# Mutating a nanobody against SecB

The target was preprotein translocase subunit SecB from Cytophagales: MADKRIPFFIKAINTLEFATLPNIYKKEENVRITTNFQIGIDEKNNGIAVLLELNYTCNKNPFIIFKIQNEFGVDNDSFESFKNTKENKIIVPKGFLNHLAAMTVGTVRGVLHEKLKKTEFSEFLLPAIDVSEIPNEDMEYPLEQVAKKKKA

The starting binder was this nanobody: QVQLQESGGGLVQAGGSLRLSCAASGGTFSLFAMAWFRQAPGKAREFAAGIGTHKGKTDYEDSVKGRFTISRDNAKNTMYLQMNSLKPEDTAVYYCAATTWGTFGGGLEHSHFDYWGKGTQVTVSS

The site comprised the target's strand from Thr35 to Gly40, the stretch from Glu133 to Glu144, and neighbors including Glu53, Asn88 and Lys89. The nanobody's CDR3 loop ran along the strand, pairing backbone to backbone, while CDR1 lay beside the target's Pro142. Numbering is sequential along each chain, not an antibody scheme, and all mutations are in the binder. Every structure and outcome here was predicted by a model, and none was checked experimentally.

## Round 1: Gly102Arg/Thr103Ser/His112Gln

Gly102Arg/Thr103Ser/His112Gln was modeled in CDR3, and it appeared to enhance binding greatly over the starting design. Arg102 kept glycine's backbone hydrogen bond with target Ile39, and it also lay against Met139 and Tyr141 and hydrogen-bonded to the Glu140 backbone. Ser103 gave up threonine's packing against target Gln38, to which Gln112 hydrogen-bonded. Arginine's long stem and polar tip plausibly suited this surface, although no mutation was tested alone. The variant became the reference, the best design so far and the base for further mutations.

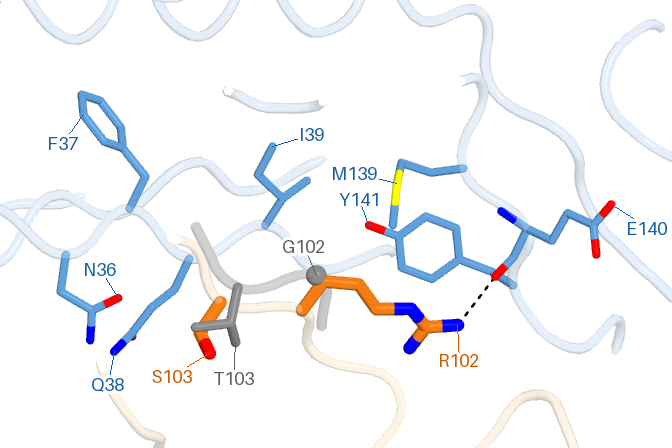
Gly102Arg and Thr103Ser are shown near target Gln38, Ile39, Met139, Glu140 and Tyr141, with old side chains gray, new ones orange and target residues blue. Dashes in these pictures mark polar contacts in a single prediction; the description keeps to bonds found in a majority of the models.

## Round 2: Thr100Pro/Arg102His/Phe104Leu

Against the reference, Thr100Pro/Arg102His/Phe104Leu likely lost heavily on binding. Thr100 had touched target Pro142, Arg102 had reached target Tyr141, and Phe104 had covered a hydrophobic patch. The variant could not be placed reliably, so its contacts were unknown. Proline may have distorted CDR3, or the shorter side chains may have covered too little.

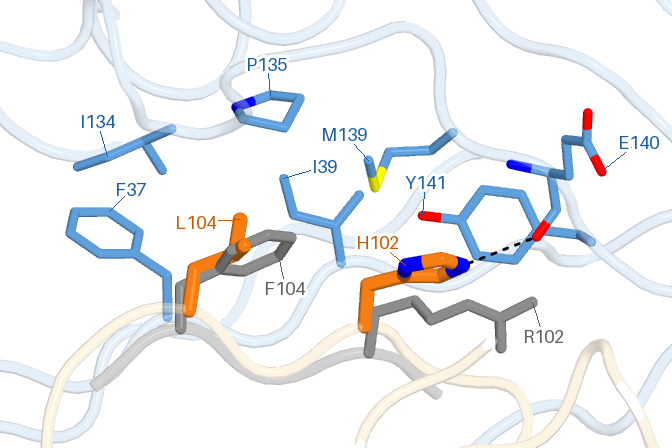
Phe104Leu and Arg102His are shown with target Phe37, Ile39, Ile134, Met139 and Tyr141.

## Round 3: Thr100Glu

With Thr100Glu swapped in, the nanobody ended up a much weaker predicted binder. Glutamate still rested on target Pro142, but farther along CDR3, Gly106 and Gly107 lost their backbone hydrogen bonds to the target strand. New bonds elsewhere did not compensate. Repulsion from nearby acidic target residues such as Glu144 may have shifted the loop.

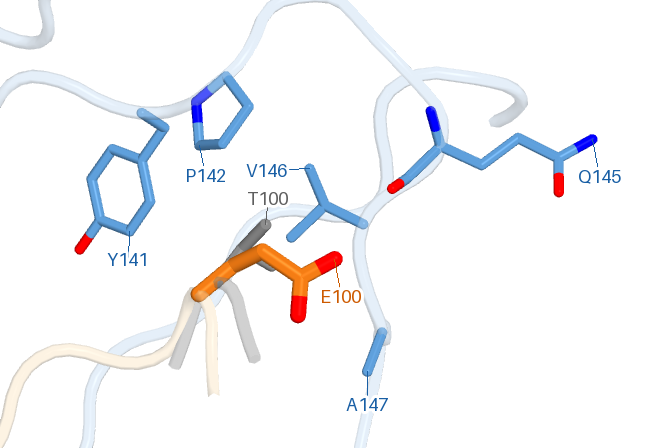
Thr100Glu is shown with target Tyr141, Pro142 and Gln145.

## Round 4: Phe104Ala

Once Phe104Ala was made, the modeled interaction was severely undermined. Phenylalanine had packed against target Phe37, Ile39, Ile134, Pro135 and Met139. Alanine kept the backbone bond with Phe37 but no longer packed against it or Met139, and the binder's Gly106 and Gly107 again lost their hydrogen bonds. A methyl group was probably too small for so broad a hydrophobic patch.

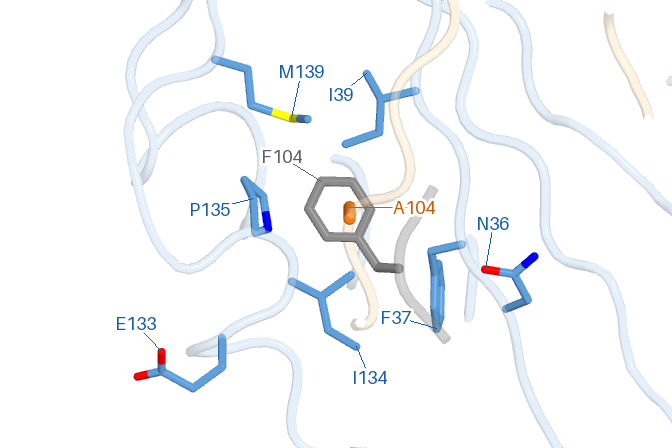
Phe104Ala is shown with target Phe37, Ile39, Ile134, Pro135 and Met139.

## Round 5: Thr100Arg/Leu108Ile/Tyr115Lys

Thr100Arg/Leu108Ile/Tyr115Lys was tried, and binding held about steady, according to the model. Arg100 stayed on target Pro142, reached Glu144 and formed a salt bridge with Glu43. Elsewhere in CDR3, Ile108 lost leucine's contact with target Gln38, and Lys115 lost tyrosine's hydrogen bond to target Glu144. Gains and losses may have canceled, and the reference was kept.

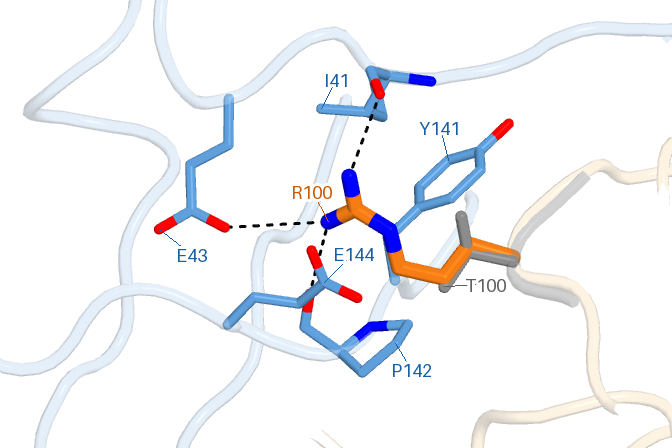
Thr100Arg is shown with target Glu43, Pro142 and Glu144.

## Round 6: Phe32Tyr

The mutation modeled here was Phe32Tyr, in CDR1, and it appeared to enhance binding. The ring remained against target Pro142 and gained packing and a hydrogen bond with Glu144, against which the binder's Tyr115 now also packed. Tyrosine adds only a hydroxyl, which probably gave the carboxylate a partner at no cost in ring packing. This variant became the reference.

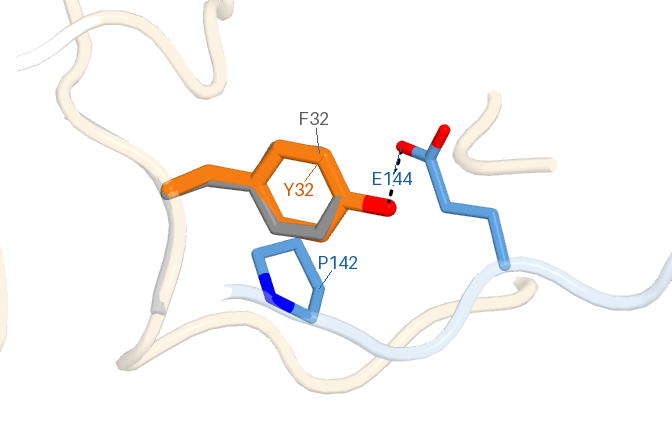
Phe32Tyr is shown with target Pro142 and Glu144.

## Round 7: Tyr32His/Thr100Glu/Phe104Arg

Compared with the reference, Tyr32His/Thr100Glu/Phe104Arg likely lost by a wide margin. No dependable binding geometry emerged. The variant replaced a tyrosine bonded to target Glu144, repeated the glutamate of round 3, and put a charge where Phe104 had met hydrophobic target residues. Any of these could have contributed.

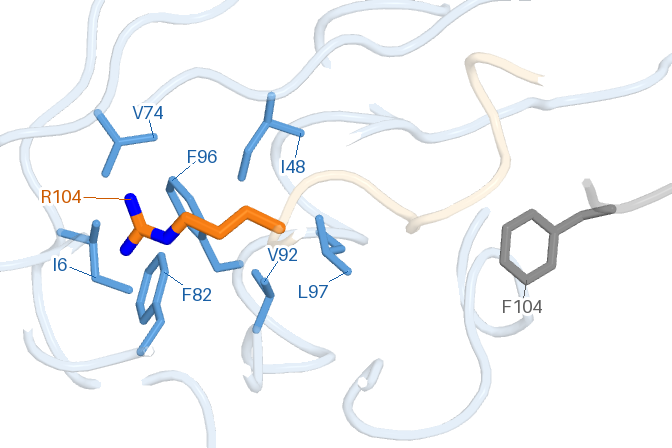
Phe104Arg, laid onto the earlier design's pose, is shown with target Ile48, Val74, Phe82, Phe96 and Leu97.

## Round 8: Thr28Ala/Tyr32Ile/Gly107Gln

Swapping in Thr28Ala/Tyr32Ile/Gly107Gln gave a far weaker predicted binder, with no trustworthy placement on the target. Thr28 had only grazed target Asn88, so the other changes seemed likelier causes. Isoleucine could not reproduce Tyr32's hydrogen bond to target Glu144, and glutamine may have restricted the backbone where Gly107 had bonded to target Asn36 and Gln38.

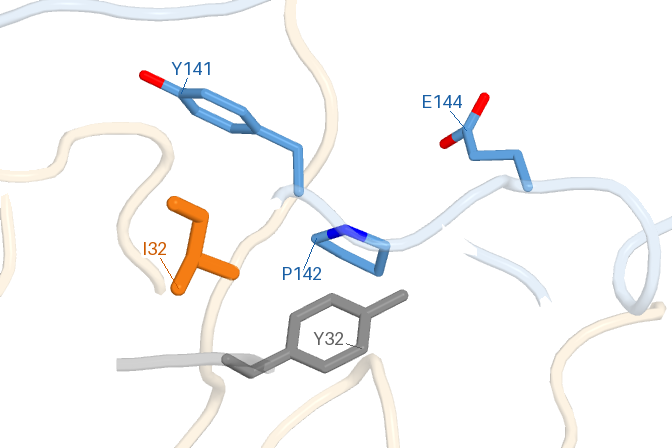
Tyr32Ile is shown with target Tyr141, Pro142 and Glu144.

## Round 9: Leu31Phe/Gly105Ala/Leu108Gln

After Leu31Phe/Gly105Ala/Leu108Gln was made, the computed interaction was badly undermined. In the reference, Leu31 lay against target Pro142, Gly105 skimmed target Thr35 and Asn36, and Leu108 met target Gln38. Added bulk or lost hydrophobic packing might have mattered, but the new complex was too uncertain to show which.

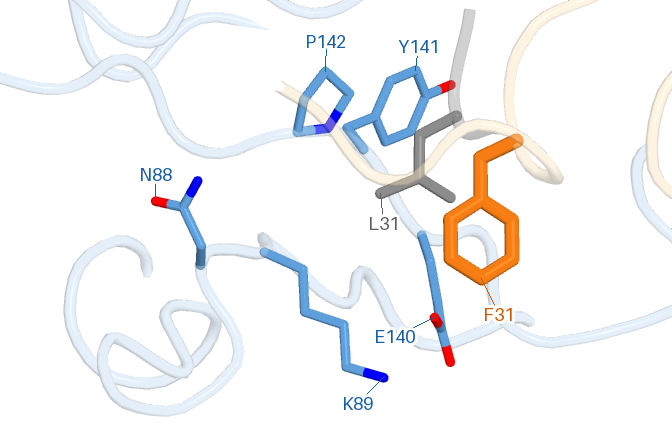
Leu31Phe is shown with target Lys89, Glu140, Tyr141 and Pro142.

## Round 10: Thr28Leu/Tyr32Ile/Phe104Leu

Thr28Leu/Tyr32Ile/Phe104Leu was tried, and predicted binding dropped sharply. The model found no convincing complex. Besides altering the peripheral Thr28, the variant removed the rings that had rested on target Pro142 and Phe37. Branched aliphatic side chains may be poor substitutes for flat rings there, though neither replacement was tested alone.

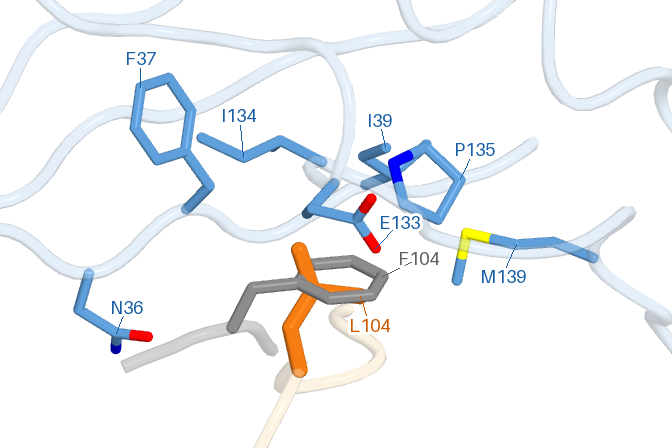
Phe104Leu is shown with target Phe37, Ile39, Ile134, Pro135 and Met139.

## Round 11: Tyr32Phe/Gly52Asn/Gln112Glu

When Tyr32Phe/Gly52Asn/Gln112Glu was modeled, it appeared to impair binding severely, and its contacts could not be assigned. Phe32 undid round 6 by removing the hydroxyl facing target Glu144. Gly52 in CDR2 had made no lasting target contact, so asparagine might have acted through loop shape. Glu112 brought negative charge where glutamine had bonded to target Gln38.

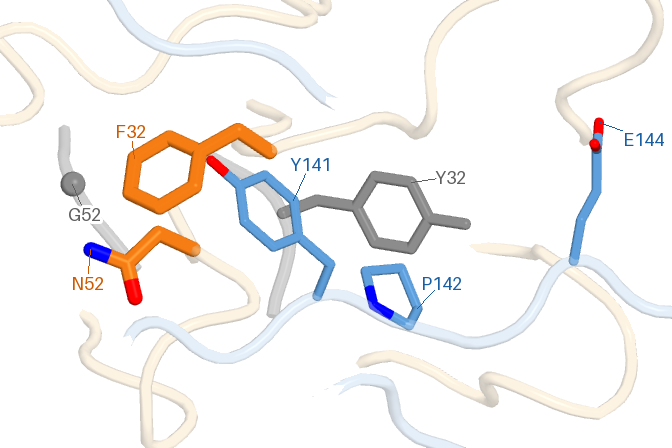
Tyr32Phe and Gly52Asn are shown with target Tyr141, Pro142 and Glu144.

## Round 12: Leu31Phe/Gly107Phe/Tyr115Ile

Against the reference, Leu31Phe/Gly107Phe/Tyr115Ile likely lost a great deal of binding. Phe31 extended leucine's contact with target Pro142 to Lys89, Glu140 and Tyr141, and Phe107 preserved glycine's backbone bonds. However, Ile115 fell out of steady contact and the binder's Tyr32 also released target Glu144. Losing the tyrosine bonds to that carboxylate may have outweighed the broader packing.

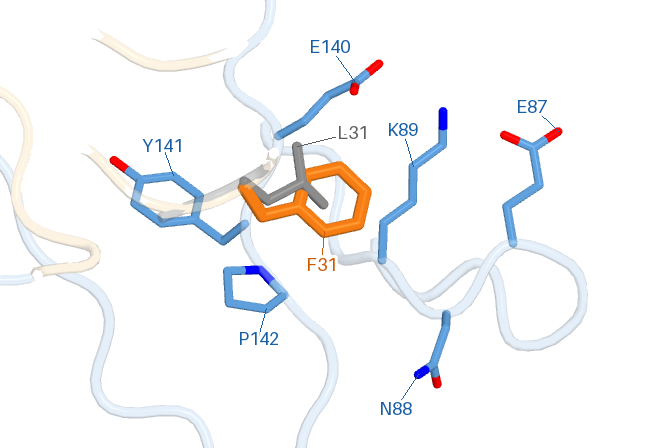
Leu31Phe is shown with target Asn88, Lys89, Glu140, Tyr141 and Pro142.

## Round 13: Arg102Val

With Arg102Val swapped in, the nanobody ended up a weaker binder in the prediction. Valine retained the backbone bond with target Ile39 and the packing against Met139 and Tyr141, but not the bond to the Glu140 backbone. The binder's Gly107 and Leu108 also let go of target Gln38. This suggested that arginine's polar tip contributed something beyond packing.

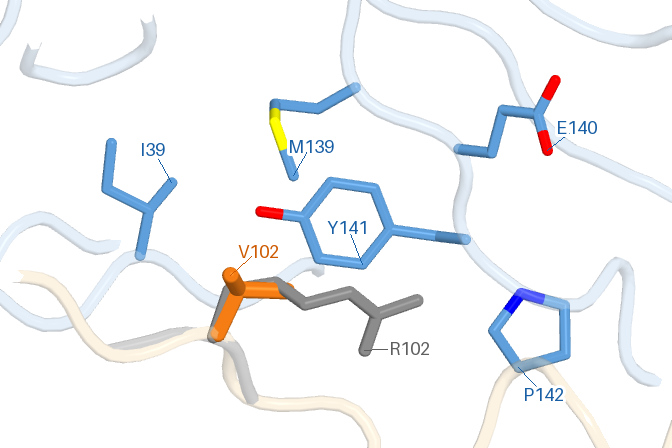
Arg102Val is shown with target Ile39, Met139, Glu140 and Tyr141.

## Round 14: Ser103His

Once Ser103His was made, the predicted interaction stayed about as strong as in the reference, which was retained. Histidine packed against target Gln38, which serine had only brushed. Among other binder residues, Thr28 and His54 gained hydrogen bonds, Gly107 lost its own, and Tyr32 lost some packing, apparently an even trade.

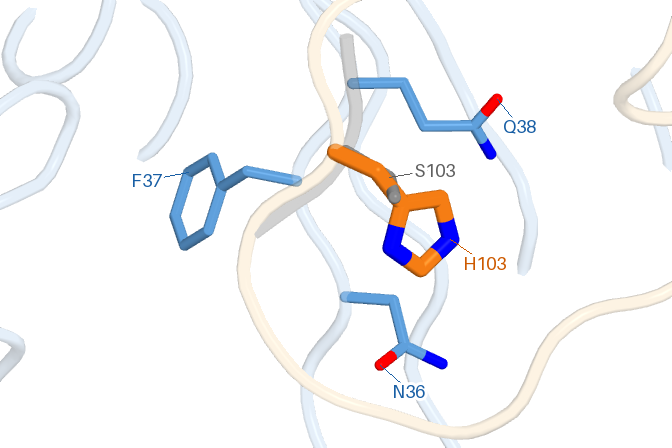
Ser103His is shown with target Asn36, Phe37 and Gln38.

## Round 15: Ala33Ser/His54Lys/Ser103Thr

Ala33Ser/His54Lys/Ser103Thr was tried, and binding rose, according to the model. Thr103 restored the starting design's packing against target Gln38. The binder's His110 gained hydrogen bonds to target Gln38 and Glu53, while its Gly107 and Leu108 lost their hold. Neither Ser33 in CDR1 nor Lys54 in CDR2 steadily touched the target, although His54 had grazed target Glu140. CDR3 may have settled more favorably, but no single mutation could be credited. The variant became the reference.

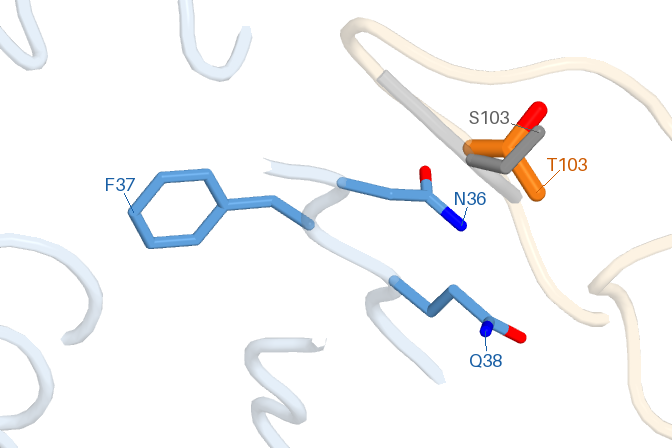
Ser103Thr is shown with target Asn36, Phe37 and Gln38.

## Round 16: Leu31Tyr

Leu31Tyr was modeled in CDR1, and it appeared to impair binding. Tyrosine kept leucine's contacts with target Lys89, Tyr141 and Pro142 and added Glu140, while the binder's His110 lost its bond to target Glu53. The local contacts did not explain the decline.

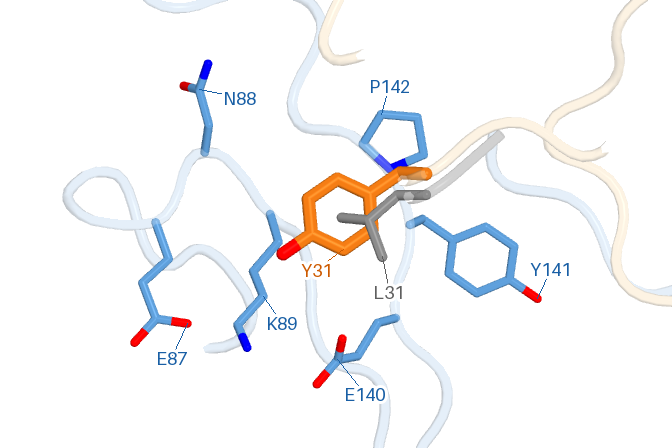
Leu31Tyr is shown with target Lys89, Glu140, Tyr141 and Pro142.

## The resulting design

The best design came from round 15. It carried Phe32Tyr/Ala33Ser/His54Lys/Gly102Arg/His112Gln, with position 103 back at threonine, and was predicted to bind far better than the starting nanobody.

Its sequence was: QVQLQESGGGLVQAGGSLRLSCAASGGTFSLYSMAWFRQAPGKAREFAAGIGTKKGKTDYEDSVKGRFTISRDNAKNTMYLQMNSLKPEDTAVYYCAATTWRTFGGGLEHSQFDYWGKGTQVTVSS

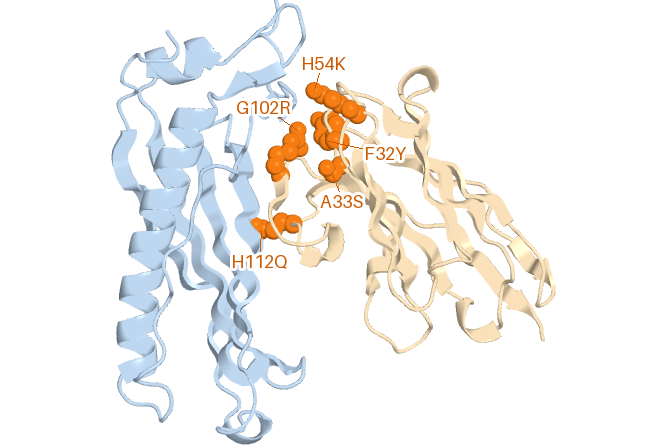
The whole final complex is shown with the target pale blue, the binder pale orange and side chains that differ from the start as orange spheres.

## What this target wants from a binder

The predictions favored a CDR3 whose backbone paired with target Phe37 and Ile39, with large side chains covering the surrounding surface. At binder position 104 they favored phenylalanine for the hydrophobic patch, and at 102 an arginine that could both pack and reach the target's Glu140 backbone. The binder's Trp101 lay across the strand but was never varied, while position 103 accepted serine, threonine or histidine. Around target Pro142 and Glu144, the favored arrangement was the binder's Leu31 and Thr100 for packing, with tyrosines at 32 and probably 115 donating hydrogen bonds.

The predictions argued against glutamate at binder position 100, alanine at 104, valine at 102 and tyrosine at 31, each of which fared worse on its own. Every variant with an aromatic residue at 31, or without one at 104, was predicted to bind more weakly, though most carried other mutations too. Overall, the models favored matching the target's local chemistry over simply touching more of it.